The target was a Tlde1 domain-containing protein from unclassified Hyphomicrobiales.

Target sequence: MASLPAEEPVTREERAPRGSAVTLPGPADRYAVYDITAQTVYLPSGERLEAHSGYGAMFDDPRHVSKKMRGPTPPNVYNLRMREALFHGVEAIRMLPVDSGKMYGRDGILAHSYMLGPRGDSNGCVSFRDYPRFLAAFKRGEVKQMIVVAKLENQPITNPLLSWLSPR

Starting minibinder sequence: MSEELKERVHRVLEAVMDEVDGDASNMEKLLSRFLEEGEKVSPEDRHAFFEEIFREADEYMERKQQ

Modelled complex:
């Protein structure tokens, strides 16, 4: 393997997104988790919603989150606020990053329904197949934040002694 | 893609990028403008329009990147 800087800094370790230790929300939490790789938004209610980000060759591929026009949503913690006016007929939700240093120079991220084709492609906004469900969760106060991760850490090693403490 | 659609993509991209040059990082603003222009494209061409304009926009941003 040639060490070619021009091939972009994606090394073996950087090419595959590391799993994130972010905990899925429980009923008392007020955040959603969007796992780009799994194409899923997890709600405190236990509901799982199909969502996508990124366009074309970069669709749902978290290796491309730094690509401004076609990359998926940058991993971050986002505070959610209703957009003041309809966005092309949709009550879109603004996703305001807590850490501006992890946005790769991108901003103006929204959550909305599919707008760029039947697959759910986006230019970095979070695009929901069934957006009314997410919007309803937001409006009833179930989610105040969305945590976006490239890929949730696979947790096959749930501590057996602690498993009885988790919801069954 | 038809020559007319290809020419439209180039013209729209040029216009939109001129409009947002200092604000090209803002995904909401770019999406809004591309959606507005896509509404002017026939439904049968709309998918191809979006596919091409986002590809070219990304290439444009790569050329400006330092």
């Amino acid at each position: 393997m040639a060490s070619l800087p021009a091939e972009e800094p994606v090394t073996r370790e950087e090419r595959a997104p590391r799993g994130s230790a972010v905990t899925l929300p429980g009923p008392a939490d007020r955040y959603a988790v969007y796992d780009i790789t799994a194409q899923t938004v997890y709600l405190p209610s236990g509901e799982r919603l199909e969502a996508h980000s990124g366009y074309g060759a970069m669709f749902d591929d978290p290796r491309h989150v730094s690509k401004k026009m076609r990359g998926p949503t940058p991993p971050n913690v986002y505070n959610l606020r209703m957009r003041e006016a309809l966005f092309h007929g949709v009550e879109a939700i603004r996703m305001l990053p807590v850490d501006s240093g992890k946005m790769y120079g991108r901003d103006g991220i929204l959550a909305h329904s599919y707008m760029l084709g039947p697959r759910g492609d986006s230019n970095g906004c979070v695009s929901f197949r069934d957006y009314p469900r997410f919007l309803a969760a937001f409006k009833r106060g179930e989610v105040k934040q969305m945590i976006v991760v490239a890929k949730l850490e696979n947790q096959p090693i749930t501590n057996p002694l602690l498993s009885w403490l988790s919801p069954r | 893609m038809s020559e007319e659609l290809k020419e439209r993509v180039h013209r729209v991209l040029e216009a939109v990028m001129d409009e947002v040059d200092g604000d090209a990082s803002n995904m909401e603003k770019l999406l809004s403008r591309f959606l507005e222009e896509g509404e002017k494209v026939s439904p049968e061409d709309r998918h191809a329009f979006f596919e091409e304009i986002f590809r070219e926009a990304d290439e444009y941003m790569e050329r400006k990147q330092q």

All structures and effects on binding were computed, and none was tested by experiment.

## Mutant 1: N26D/E51I

When N26D/E51I was applied, predicted binding to the target persisted about unchanged, and the starting design was retained. Binder N26, in the loop before helix 2, had hydrogen-bonded to target D107, whereas aspartate only grazed D107 and G108, plausibly because like charges repel. In helix 3, isoleucine preserved the hydrogen bond from position 51 to target Y55, which used the binder's backbone and needed no glutamate side chain.

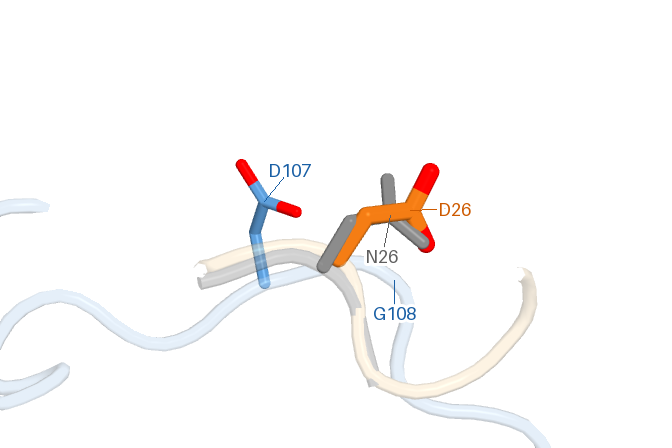
N26D near target D107 and G108, with the old side chain in gray, the new one in orange and target residues in blue. Here and below, any dashes link polar atoms that lie close in one sampled model; the description keeps to bonds found in a majority of the models.

## Mutant 2: E39P

Introducing E39P lowered predicted binding. Binder E39, in helix 2, had only brushed target H88, and proline made no lasting contact. Elsewhere contacts shifted, and binder N26 lost its hydrogen bond to target D107. Proline lacks the backbone NH that a helix uses, so the cost may have come from a disturbed helix.

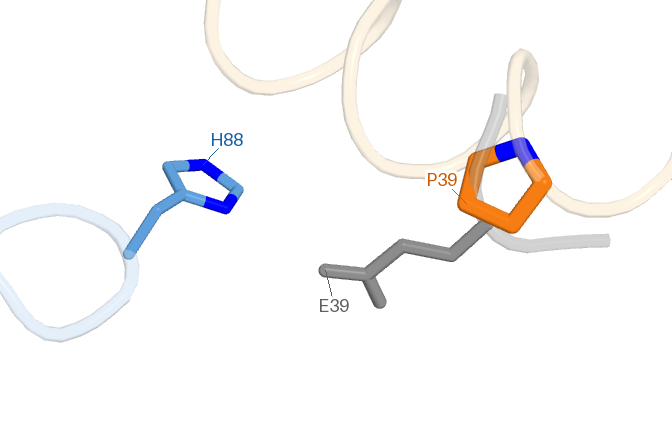
E39P beside target H88.

## Mutant 3: M27S/E28V

The M27S/E28V mutant's modeled affinity was far lower than that of the best design so far. At the start of helix 2, binder M27 had packed against target K68, I109 and N123 and made backbone hydrogen bonds to D107 and N123; serine scarcely reached D107 and G108. Binder E28 had formed salt bridges with target R83 and R94, while valine kept only packing against F87 and L110. Both the lost bulk and the lost charge could have mattered, but their effects were not separated.

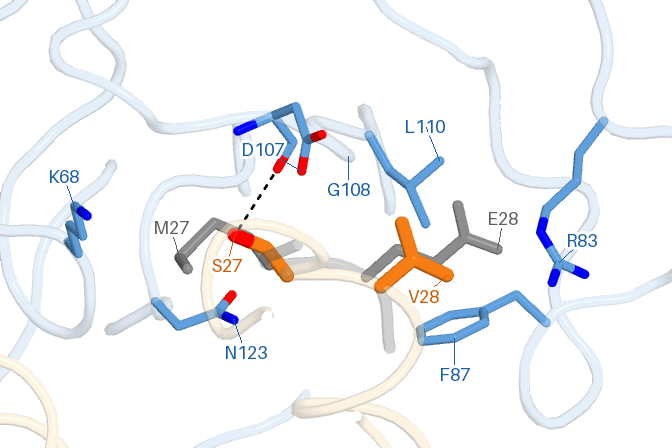
M27S/E28V among target K68, R83, F87, D107, L110 and N123.

## Mutant 4: E28I

When E28I was applied, binding was predicted to weaken sharply. No reliable bound arrangement emerged, so the new contacts could not be described. Besides pairing with the target arginines, binder E28 had lain against target F87, G108 and L110 and shared a backbone hydrogen bond with G108. Isoleucine offers a nonpolar surface but no negative charge, which suggested that packing alone was insufficient here.

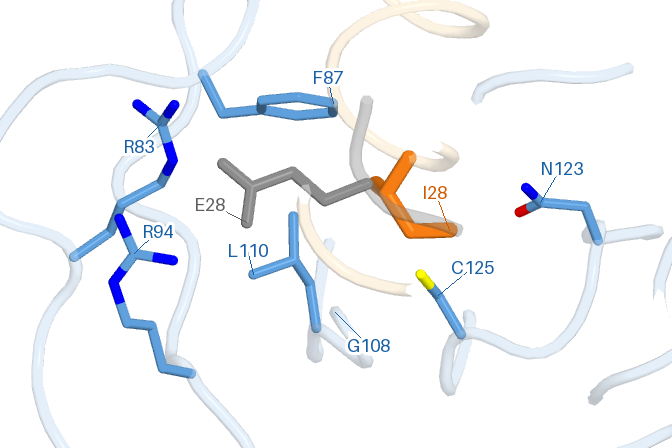
E28I, laid onto the earlier design's pose, near target R83, F87, R94 and L110.

## Mutant 5: L31V

Introducing L31V was expected to reduce binding. Binder L31, in helix 2, had nestled against target F87, H112 and L116, whereas valine touched N123 instead. Binder M27 also lost its packing on target I109 and its backbone hydrogen bond to N123. The shorter, beta-branched side chain probably could not fill the space that leucine had occupied.

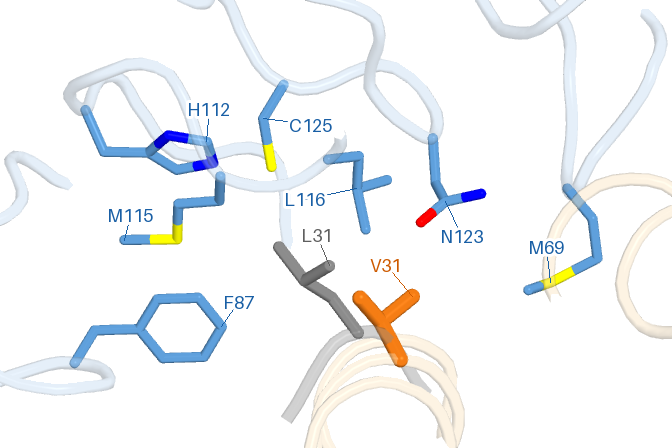
L31V among target F87, H112, L116 and N123.

## Mutant 6: L30F/L31V

Compared with the best design so far, the L30F/L31V mutant appeared to have lower affinity in the model. Phenylalanine at binder position 30, in helix 2, rested on target M69 as leucine had. V31 again exchanged target F87, H112 and L116 for N123. Since L31V alone had also been unfavorable, it could account for the decline, and the neighboring aromatic ring brought no evident rescue.

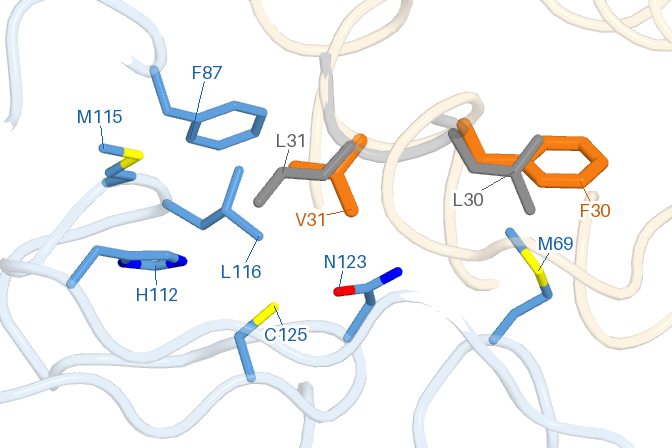
L30F/L31V near target M69, F87, H112, L116 and N123.

## Mutant 7: L13E

With L13E applied, the predicted interaction weakened. Neither leucine nor glutamate at this helix 1 position was in sustained contact with the target, so the interface did not explain the result. A charge in place of leucine may have disrupted packing among the binder's own helices.

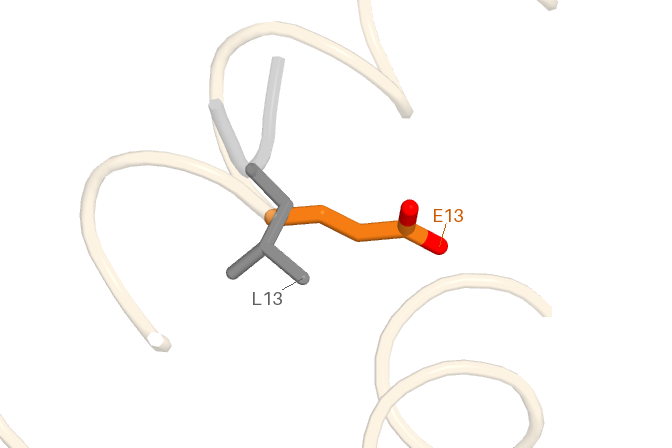
L13E, with no target residue close enough to be drawn.

## Mutant 8: F50M

Introducing F50M left predicted binding roughly intact, and the edit was not carried forward. Binder F50, in helix 3, had packed against target L116, while methionine touched L116 and Y55 only lightly. Binder E51 gained packing on target Y55, and helix 2 lost some contacts. An aromatic ring therefore seemed dispensable at position 50 when another sizable nonpolar side chain replaced it.

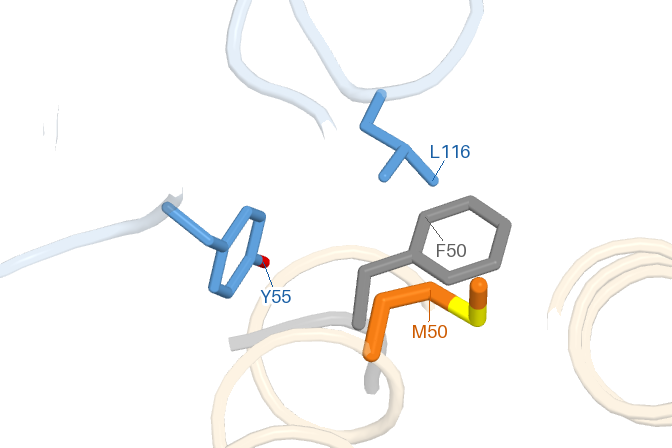
F50M beside target Y55 and L116.

## Mutant 9: E28L

The computed affinity of the E28L mutant was lower than that of the best design so far. Leucine still lay against target G108 and L110 but could not form the salt bridges to R83 and R94. The preceding binder loop also lost the hydrogen bonds from S25 and N26 to target D107. Glutamate thus appeared to help hold this whole segment in place.

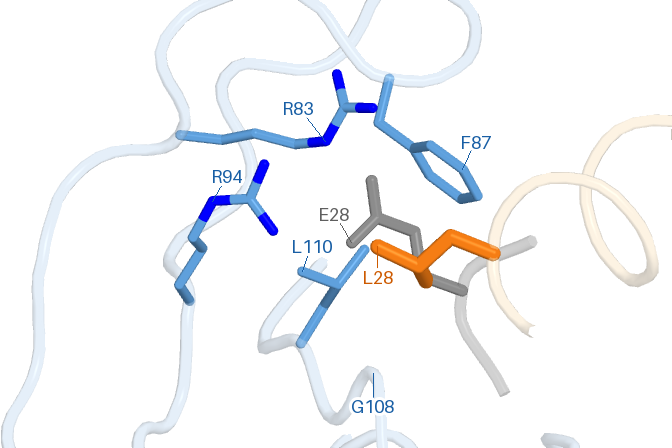
E28L near target R83, F87, R94, G108 and L110.

## Mutant 10: E28M

When E28M was applied, binding was predicted to weaken greatly, and the binder's placement on the target became too uncertain to interpret. Methionine is unbranched and flexible, with a reach similar to glutamate's, but it is uncharged. The result supported the inference that target R83 and R94 called for an acidic partner, whatever the shape of the substitute.

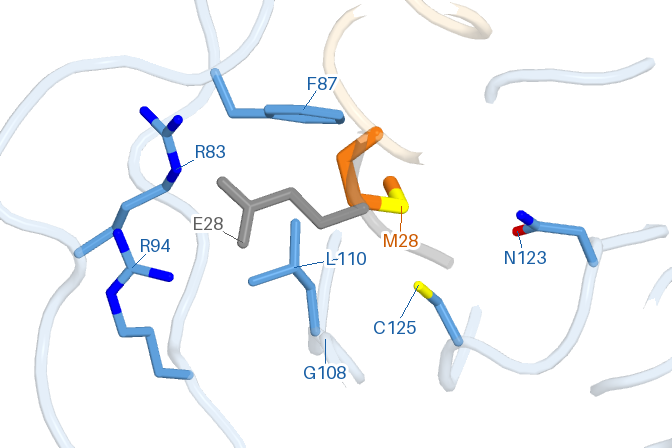
E28M, laid onto the earlier design's pose, near target R83, F87, R94 and L110.

## Mutant 11: M17E

Introducing M17E decreased predicted binding. Binder M17, in helix 1, had made glancing contact with target M69, which glutamate did not maintain. Binder N26, M27 and L31 also lost contacts with target D107, I109 and H112, respectively, although others formed. A charged group probably suited the nonpolar surroundings of target M69 poorly, and it may also have unsettled the binder's fold.

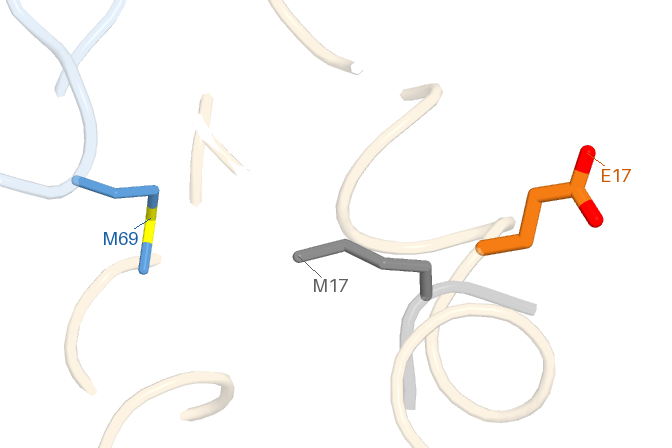
M17E beside target M69.

## Mutant 12: F50L/F54G

The F50L/F54G mutant's predicted affinity was higher than that of the best design so far, and both edits were carried forward. Binder L50 kept the packing on target L116 and added a backbone hydrogen bond to Y55, while the corresponding bond from binder E51 disappeared. Further along helix 3, binder F54 had pressed against target Y55, M69, R70, L116 and N123; glycine merely skimmed Y55.

Meanwhile, binder A24 gained packing on target M69, and binder M27 left target K68 and reached R106 and G124. Removing bulky rings may have let the binder settle more favorably, although neither edit was tested alone.

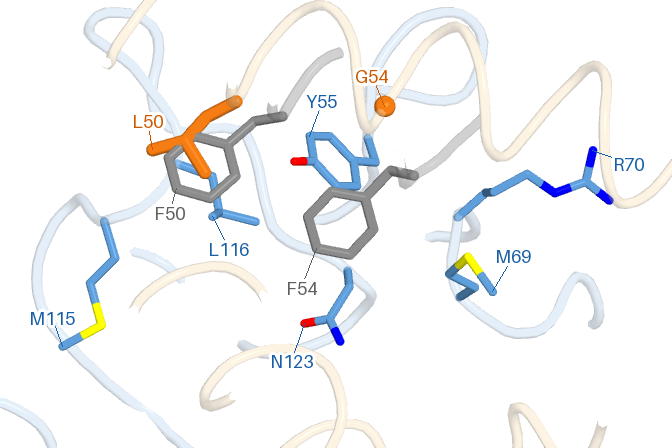
F50L/F54G among target Y55, M69, R70, L116 and N123.

## Mutant 13: E36D

When E36D was applied to this new best design, predicted binding weakened. Both glutamate and aspartate at this helix 2 position lay at the fringe of target H88, and the only contact lost was between binder I53 and target Y55. The contacts offered little explanation, though aspartate's lower helix propensity may have contributed.

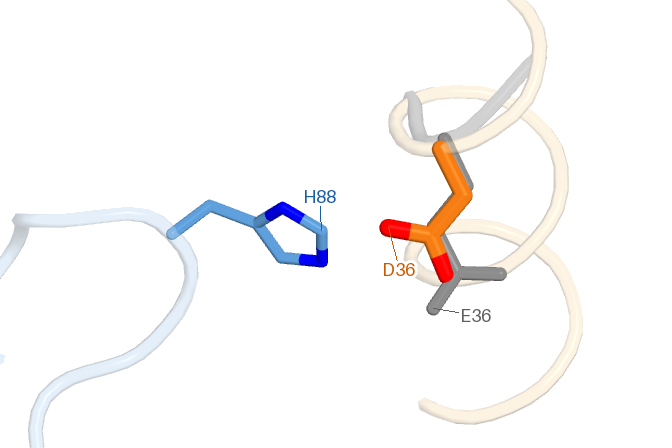
E36D beside target H88.

## Mutant 14: S25T

Introducing S25T was expected to lower binding substantially. Binder S25, in the loop before helix 2, had hydrogen-bonded to the backbones of target G105 and D107. Threonine kept these bonds and added packing against target K68, G105 and R106, but binder M27 lost target R106, and binder F34 and I53 lost target Y55. The extra methyl group may have crowded a closely fitted loop and shifted the binder.

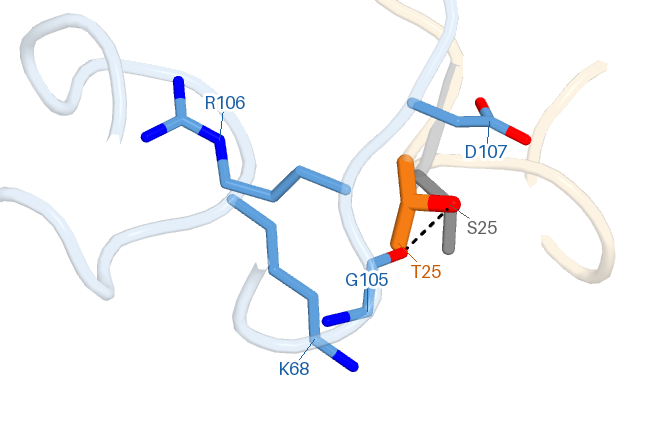
S25T among target K68, G105, R106 and D107.

## Mutant 15: A24G/L31Y

Relative to the best design so far, the A24G/L31Y mutant seemed to have much lower affinity in the model. In the binder loop, glycine gave up alanine's packing on target M69. Binder Y31 retained leucine's partners, additionally reached target M115, S122 and N123, and hydrogen-bonded to H112. A broader set of contacts thus did not ensure a better prediction. Tyrosine may have been too large, or glycine may have loosened the loop; the paired edits left this unresolved.

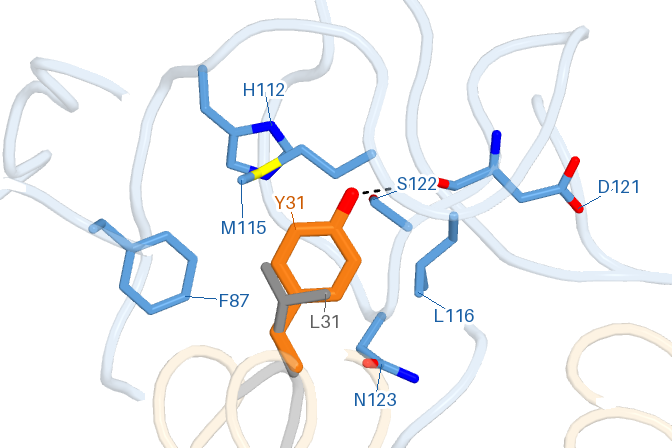
L31Y among target F87, H112, M115, L116, S122 and N123.

## Mutant 16: E28L

When E28L was applied in the F50L/F54G background, predicted binding fell steeply. The same edit had left a recognizable complex in the starting design, but here no dependable binding position was found. The changes in helix 3 had apparently not relieved the need for binder E28 to pair with target R83 and R94.

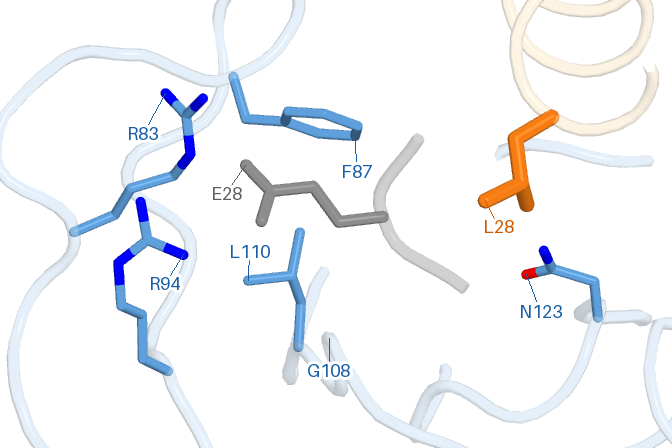
E28L, laid onto the earlier design's pose, near target R83, F87, R94 and L110.

## Mutant 17: A57S/D58P

Introducing A57S/D58P markedly lowered predicted binding. In helix 3, serine at binder position 57 stayed against target M69, as alanine had. Proline at position 58 still touched target R70 but lacked aspartate's salt bridge and backbone hydrogen bond to it, and binder M61 also lost R70. Lost charge pairing and a proline-distorted helix were plausible causes, although a contribution from serine could not be excluded.

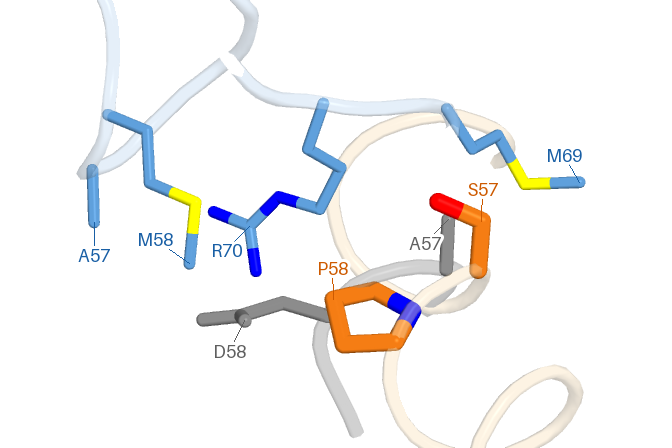
Binder edits A57S/D58P near target A57, M58, M69 and R70.

## Mutant 18: E51M

The E51M mutant's computed affinity exceeded that of the best design so far, and the edit was kept. Binder E51 had by this stage only grazed target P118, whereas methionine packed against D121. Binder A57 gained contact with target R70, while binder F34 and I53 lost target Y55. A long, neutral side chain could plausibly lie beside the acidic target D121 without the repulsion that glutamate would face. Isoleucine had given no clear gain here, but it had been tested with N26D and before F50L/F54G.

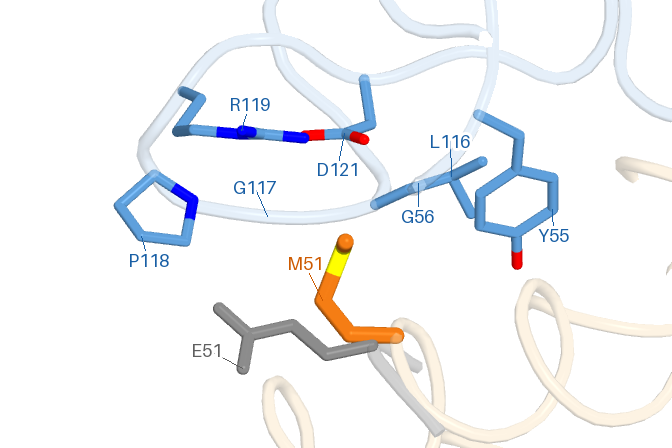
E51M near target Y55, L116, P118, R119 and D121.

## Mutant 19: L50V

When L50V was applied, binding was predicted to weaken severely. Like leucine, valine at binder position 50 packed on target L116 and made a backbone hydrogen bond to Y55, so the contacts did not account for the loss. Valine is shorter and less favorable in helices than the phenylalanine, methionine and leucine seen here, and it may have supported helix 3 poorly, especially with glycine at position 54.

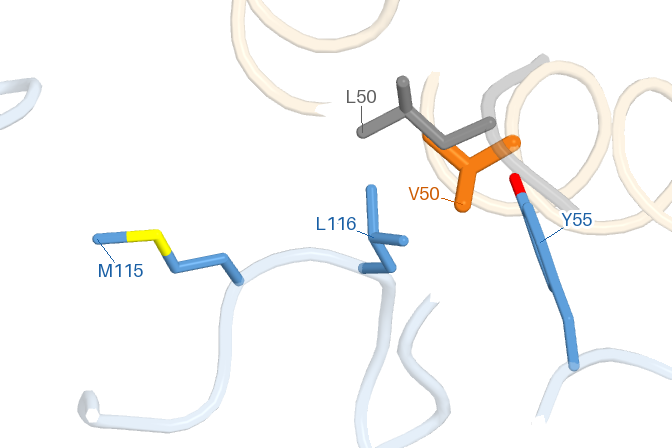
L50V beside target Y55, M115 and L116.

## Final design and target preferences

The best design overall was mutant 18, which carried F50L/E51M/F54G. Its predicted binding was far better than that of the starting design, and its interface was modeled with confidence.

Final sequence: MSEELKERVHRVLEAVMDEVDGDASNMEKLLSRFLEEGEKVSPEDRHAFLMEIGREADEYMERKQQ

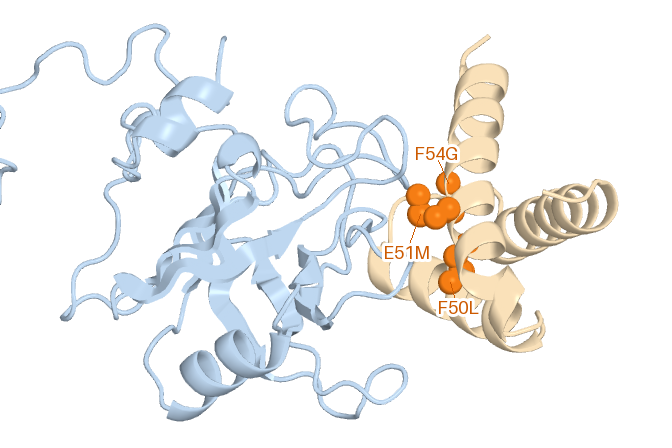
The final complex, with the target in pale blue, the binder in pale orange and the side chains that differ from the start as orange spheres.

The predictions most consistently favored glutamate at binder position 28, paired with target R83 and R94; every nonpolar replacement fared worse. Nearby, they favored a small serine at position 25 against the backbone of target G105 and D107, and leucine at position 31 against target F87, H112 and L116. Binder M27 supplied both packing and backbone hydrogen bonds, although its side chain was never tested alone. Binder S32 and L35 extended the interface to target H88 and M115, while binder M17, A24, L30 and A57 gave target M69 nonpolar surroundings.

In helix 3, the predictions favored leucine at position 50 combined with glycine at 54, and methionine at 51 beside target D121. The acidic binder residues D58 and E62 formed salt bridges with target R70 in the final model.

The predictions argued against proline within the helices, valine at binder positions 31 and 50, threonine at 25, aspartate at 36 and glutamate at 13 or 17. Overall, they favored acidic side chains facing the target's arginines and nonpolar side chains sized to their sites, with no dependable benefit from added bulk.